The target was a TraY domain-containing protein from Serratia.

Target sequence: MKNKKSKSEHEYPAIRITIDISSDTNRKLSLSAKRSGRAKRQEAGIRLSDHLDSFIDISTDAIQLSKLQLEPDAEYPAISITVDISPETNRKLSLSAKRWGRAKRQEAGIRLDHHLDIITDIATEGKRFLR

Starting minibinder sequence: EEEKIYIINVRIKVGDKVFEFRIPVPAKFLNFSKVAVAIMRDGSMGLFIISKDGKNVFYEPIKIKEKLSSEEKRELAKKLTKKMVKALKELQ

Structure prediction before any mutation:
Amino acid sequence: MKNKKSKSEHEYPAIRITIDISSDTNRKLSLSAKRSGRAKRQEAGIRLSDHLDSFIDISTDAIQLSKLQLEPDAEYPAISITVDISPETNRKLSLSAKRWGRAKRQEAGIRLDHHLDIITDIATEGKRFLR
Amino acid sequence: EEEKIYIINVRIKVGDKVFEFRIPVPAKFLNFSKVAVAIMRDGSMGLFIISKDGKNVFYEPIKIKEKLSSEEKRELAKKLTKKMVKALKELQ
């Protein structure tokens, strides 16, 4: 008989994920990263992991903001960021995306966006500074 | 000049169960950018409304007296999100 534990640990490896973020999300992320002294991609990874730890599920609905941003924001453009995520974060993200019928990168974007809206700053030791 | 409160009444059916919520929403959140309903690690549910400028967050715990399965909670969250957006738009 074979032990399947090693196969299950390979099912959700650590990965690098690309997340598309809006100009507004980029602004919040950039300022948060600056306040914390972290690189922007590190800040995003910490916030995504924290969101998946704290919130099992999220349902969102937003007013279409593209009509409200008629001009490019030269300081904080919409961008794609690459975030390293742990096996545990990948597992939670993948399962959450599946439950909601969303692409994994879309799920990550929704969760990062929400985290930045509600958690002004996050300490690396688990403390949060709510808005 | 002080913030008015709008009571939004929402009735939601999930399977055979009917839920009624009264959500006291301050006027500044009628001009919103996002509504989210999240299910916390402990299984509790919360409603978030983000102001249009992104500077303010309204939070309301959603109290459910009945025990709901994970699927029922997700359906309730989805329906509550949609109804809140509709109600807020109608009050704008």
């Amino acid at each position: 008989m074979k032990n399947k534990k090693s196969k299950s640990e390979h099912e959700y490896p650590a990965i690098r994920i690309t997340i598309d973020i809006s100009s507004d999300t980029n602004r919040k992320l950039s300022l948060s990263a600056k306040r914390s002294g972290r690189a922007k991609r590190q800040e995003a990874g910490i916030r995504l992991s924290d969101h998946l730890d704290s919130f099992i599920d999220i349902s969102t609905d937003a007013i279409q903001l593209s009509k409200l941003q008629l001009e490019p924001d030269a300081e904080y453009p919409a961008i794609s960021i690459t975030v390293d995520i742990s096996p545990e974060t990948n597992r939670k993200l993948s399962l959450s995306a599946k439950r909601w019928g969303r692409a994994k990168r879309q799920e990550a974007g929704i969760r990062l966006d929400h985290h930045l809206d509600i958690i002004t700053d996050i300490a690396t030791e688990g403390k949060r500074f709510l808005r | 000049e002080e913030e008015k409160i709008y009571i939004i009444n929402v009735r939601i059916k999930v399977g055979d169960k009917v839920f009624e919520f009264r959500i006291p929403v301050p006027a500044k959140f009628l001009n919103f950018s996002k509504v989210a309903v999240a299910i916390m690690r402990d299984g509790s549910m919360g409603l978030f409304i983000i102001s249009k400028d992104g500077k303010n967050v309204f939070y309301e715990p959603i109290k459910i007296k009945e025990k709901l399965s994970s699927e029922e909670k997700r359906e309730l969250a989805k329906k509550l999100t949609k109804k809140m957006v509709k109600a807020l738009k109608e009050l704008q």

Every structure and every effect on binding described here was computed, not measured.

## Trial 1: M40→R

The binder with M40→R was predicted to bind more tightly than the starting design and became the running best. On binder strand 3, methionine and arginine both lay against target F55, a contact that arginine's long aliphatic stem can supply. Nearby, binder A38 gained contact with target I58, binder I39 with target I56, and binder R41 hydrogen-bonded to the backbone of target L52. The benefit may have come from better seating of this whole stretch.

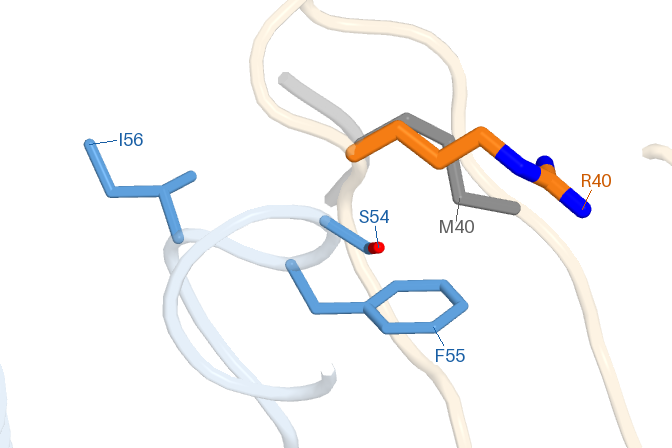
M40→R beside target S54, F55 and I56, with the old side chain gray, the new one orange and target residues blue. These views use one predicted model apiece and draw its polar contacts as dashes; a bond that most other predictions lack is treated as absent in the text.

## Trial 2: K34→M

K34→M, also on strand 3, was predicted to weaken binding greatly and was not kept. The lysine had formed salt bridges with target D113 and D117, whereas the variant could not be placed reliably on the target. Methionine has a similar length but no charge, which suggested that these bridges mattered.

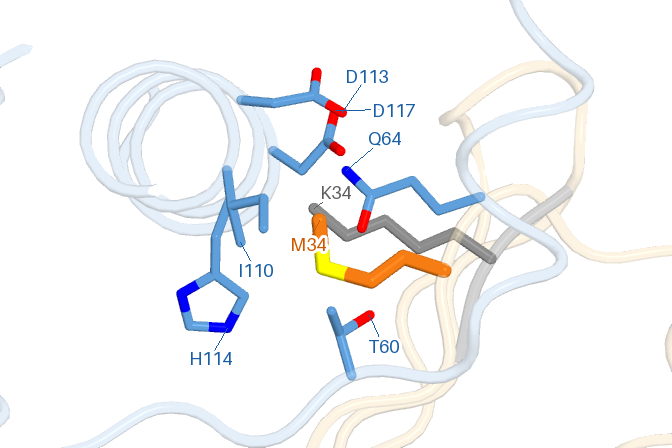
K34→M near target D113, H114 and D117.

## Trial 3: K34→T

With K34→T, the binder was predicted to bind far more weakly, so lysine stayed. The short, neutral threonine lost the salt bridges and only grazed target I63 and D117. Binder F48 and V57 gained contacts with target F55 and I118, respectively, while binder F32 and T81 lost their packing against target I63 and S59. The new contacts apparently could not offset the losses.

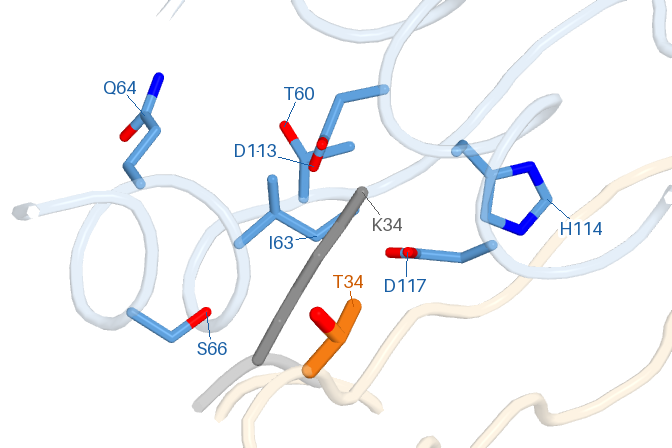
K34→T with target I63, D113 and D117 among the surrounding residues.

## Trial 4: A36→L

A36→L was predicted to be roughly neutral and was not adopted. On strand 3, alanine had touched target I58, while the larger leucine reached target T60 and H114. Binder A77 gained a backbone hydrogen bond to target S59, but binder F32 lost target I63 and binder A38 lost target I58. Gains and losses may have cancelled.

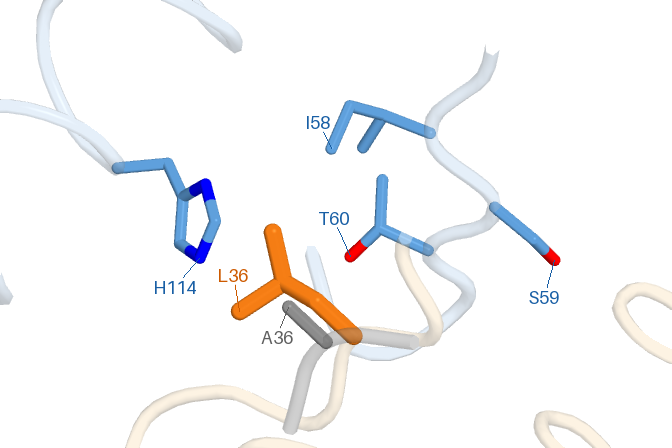
A36→L among target I58, S59, T60 and H114.

## Trial 5: R40→L

The replacement R40→L was expected to hurt binding, and the running best kept its arginine. Leucine still rested against target F55, but binder A38 lost target I58, and binder R41 lost its hydrogen bond to target L52 and its packing against target D53. Since methionine, leucine and arginine all reached F55, arginine's advantage probably lay in how its neighbours sat.

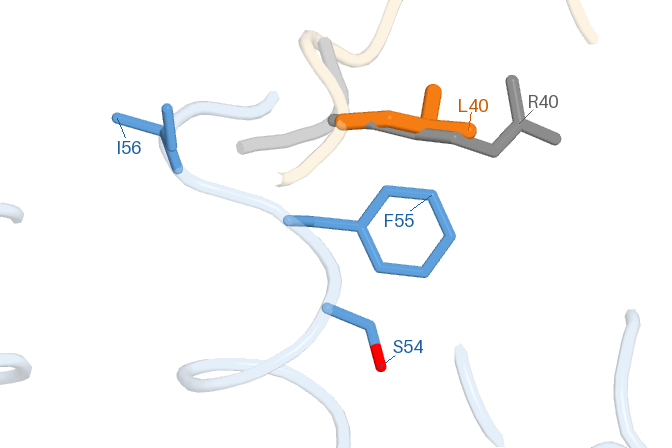
R40→L next to target S54, F55 and I56.

## Trial 6: R74→A

On binder helix 1, R74→A was predicted to be strongly deleterious and was discarded. Arginine had formed a salt bridge with target D57 and lain against target R99 and W100. Alanine made no lasting target contact, and binder F32 lost target I63. Any relief from repulsion by the positive R99 seemed small beside these losses.

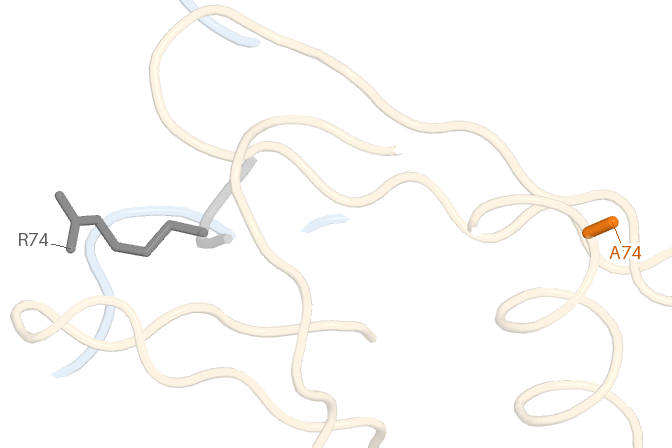
R74→A, with the old binder laid onto the new pose and no target residue near enough to draw.

## Trial 7: R74→W

R74→W was predicted to weaken binding sharply, leaving the running best unchanged. Despite its size, tryptophan maintained none of arginine's contacts with target D57, R99 and W100. Binder A38 also lost target I58, and binder K34 came near the like charge of target K28. Bulk was apparently no substitute for a flexible, positive side chain.

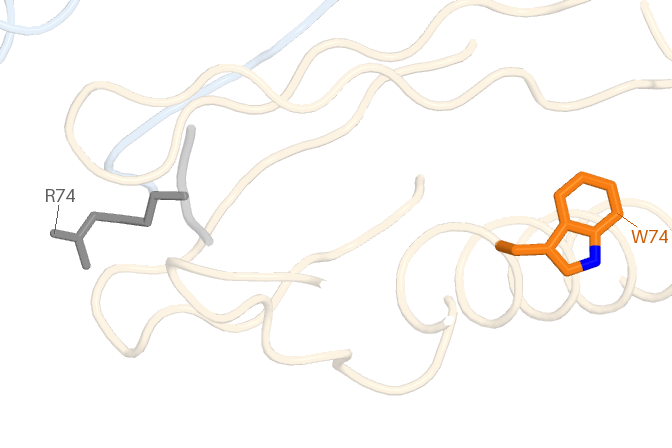
R74→W, with the old binder overlaid on the new pose and no target residue within drawing range.

## Trial 8: K34→Y

K34→Y was expected to hurt binding severely and was dropped. The salt bridges to target D113 and D117 gave way to a complex too uncertain to interpret. An uncharged aromatic ring was presumably a poor partner for this acidic patch.

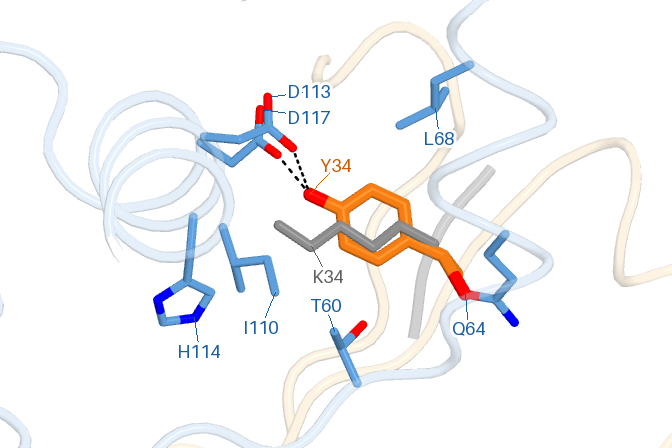
K34→Y near target I110, D113, H114 and D117.

## Trial 9: I50→R

The I50→R variant was predicted to bind much more weakly and was set aside. On binder strand 4, isoleucine had touched target D117. Arginine might in principle pair with that aspartate, yet no dependable binding arrangement emerged. It may have crowded binder K34, which already engaged D117, or removed useful hydrophobic packing.

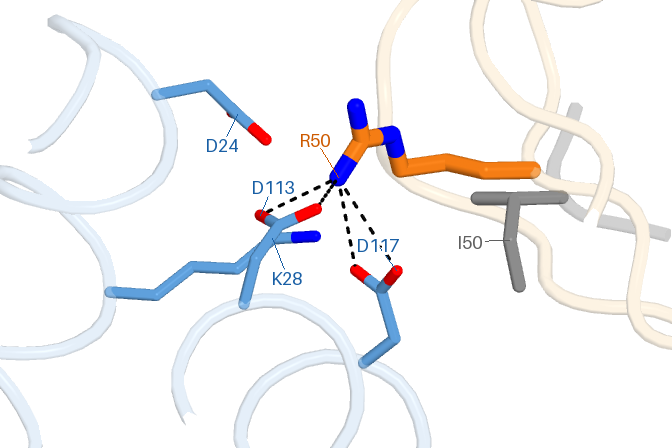
I50→R with target D24, K28, D113 and D117.

## Trial 10: K89→L

K89→L was predicted to strengthen binding and joined M40→R in the running best. On helix 1, lysine had rested against target I63, whereas leucine only brushed it, so the contacts did not explain the gain. Leucine suits helices and removed a charge beside a hydrophobic residue, either of which might have contributed.

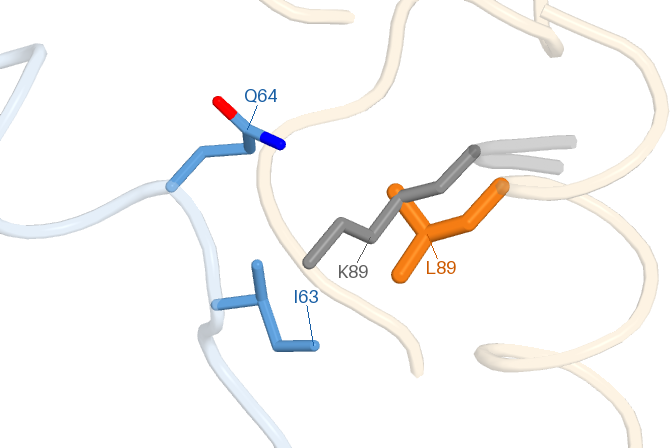
K89→L beside target I63 and Q64.

## Trial 11: E2→N

E2→N was predicted to leave binding essentially unchanged and was not carried forward. Neither glutamate nor asparagine made a persistent target contact from this loop at the binder's N-terminus, so the lost charge probably mattered little.

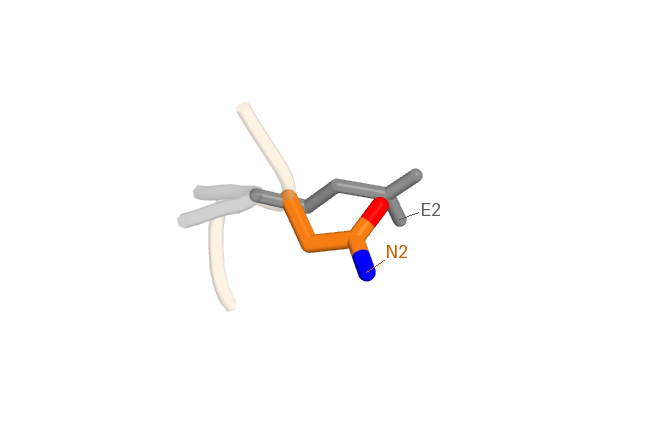
E2→N, with no target residue close enough to draw.

## Trial 12: F29→V

F29→V, in a binder loop, was predicted to be highly deleterious, and phenylalanine was retained. F29 had no stable contact with the target, yet the variant's placement became unreliable. Direct contacts did not account for this. The large ring may have supported the binder's own fold just ahead of strand 3.

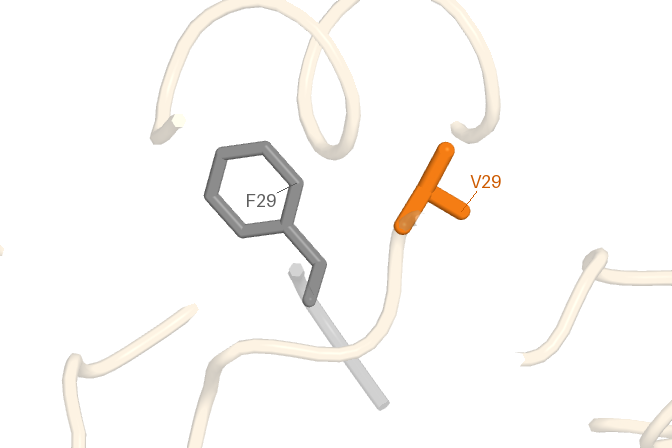
F29→V, with the variant laid onto the earlier design's pose and no target residue near enough to draw.

## Trial 13: K34→R

The binder carrying K34→R was predicted to bind far more weakly and was not kept. In the running best, lysine touched target A62 as well as bridging to target D113 and D117. Arginine preserved the charge but yielded no trustworthy model of the complex. The site therefore seemed to depend on lysine's shape too, perhaps because its compact amino group fitted where a broad guanidinium group did not.

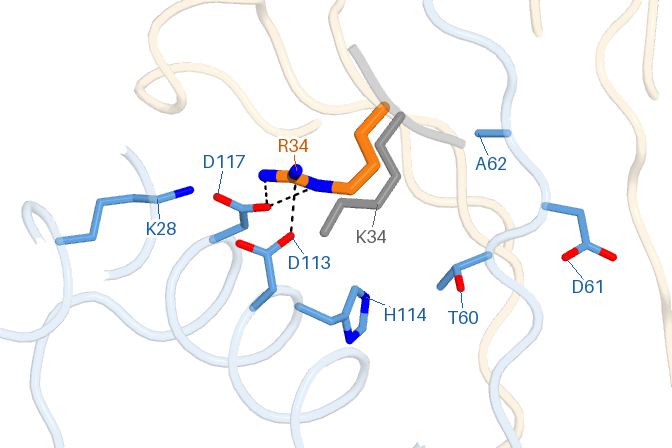
K34→R near target K28, A62, D113 and D117.

## Trial 14: R74→P

R74→P was predicted to weaken binding, and arginine stayed. Proline kept contact with target W100 but lost target R99 and the salt bridge to target D57. Although proline can disturb a helix, the predicted penalty was smaller than those for alanine and tryptophan in the earlier running best, possibly because the W100 contact survived.

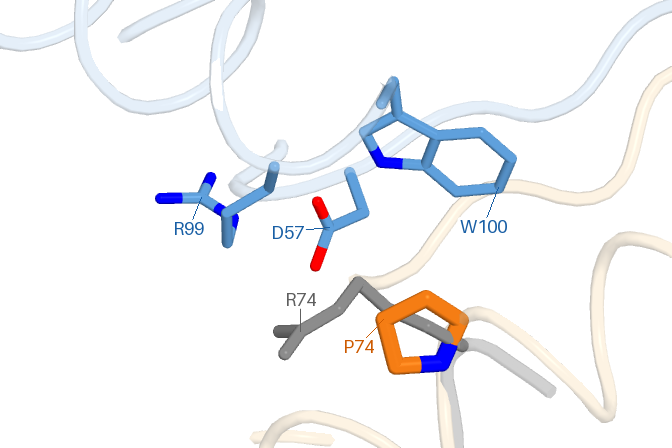
R74→P with target D57, R99 and W100.

## Trial 15: N9→P

On binder strand 1, N9→P was expected neither to help nor to hurt appreciably, and it was not adopted. Neither residue engaged the target consistently. Proline lacks a backbone NH and often disrupts strands, but this position appeared to tolerate it.

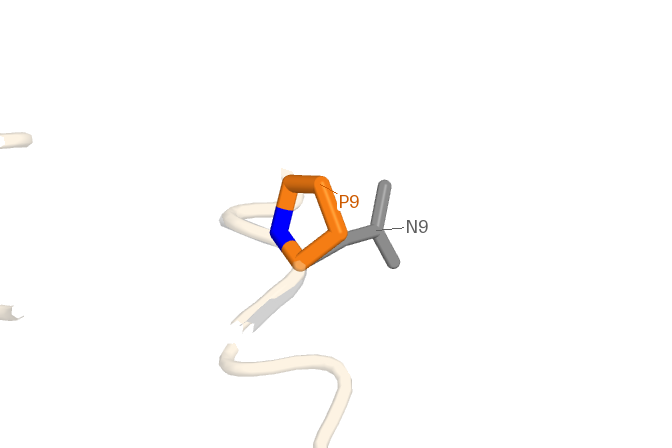
N9→P, with no target residue within drawing range.

## Trial 16: K34→M

K34→M, now in the binder carrying L89, was again predicted to be strongly deleterious and was rejected. Where lysine had contacted target A62, D113 and D117, methionine left the binder without a credible position on the target. The gain from L89 apparently had not eased the dependence on K34.

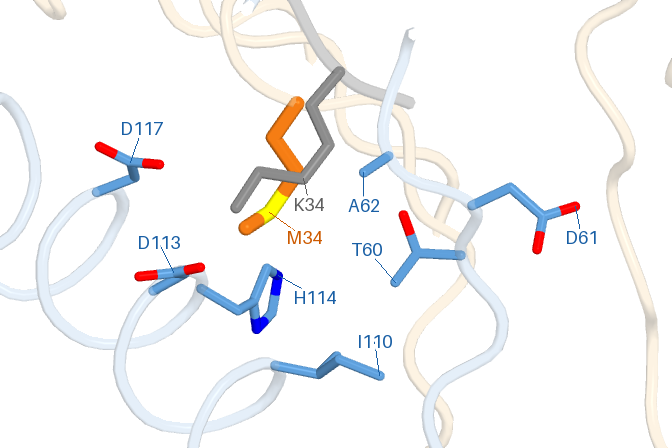
K34→M near target A62, D113, H114 and D117.

## The best design and what the predictions favored

The overall best design carried M40→R/K89→L and was predicted to bind far more tightly than the start, with a confidently modelled interface.

Final sequence: EEEKIYIINVRIKVGDKVFEFRIPVPAKFLNFSKVAVAIRRDGSMGLFIISKDGKNVFYEPIKIKEKLSSEEKRELAKKLTKKMVKALLELQ

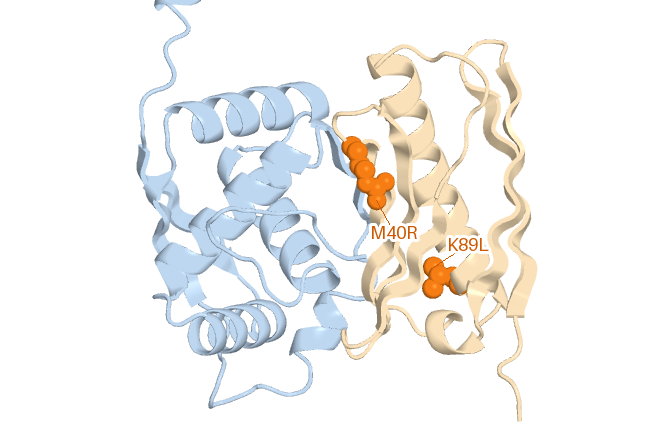
The whole final complex, with the target pale blue, the binder pale orange and the side chains changed by M40→R/K89→L as orange spheres.

The predictions favored a binder that paired a strand with the target's I56–D61 strand. Binder V35, V37 and I39 supplied the backbone hydrogen bonds, and binder R41 extended them to target S54. Binder A36 and A38 lay against target I58, and enlarging A36 to leucine brought no net gain. From the helix, binder T81 and V85 covered target S59–D61, while binder F48 met target H114 and I118, though these positions were never varied.

Positive side chains appeared to anchor this framework: lysine specifically at binder position 34, for target D113 and D117, and arginine at 74, for target D57 and W100. The predictions also preferred arginine to methionine or leucine at binder position 40, beside target F55, and leucine to lysine at 89, near target I63.

They argued against replacing binder K34, even with arginine, against giving up binder R74, and against putting arginine in place of the hydrophobic I50 merely because a target aspartate lay close by. They also favored keeping the large ring of binder F29, even though it had no lasting contact with the target.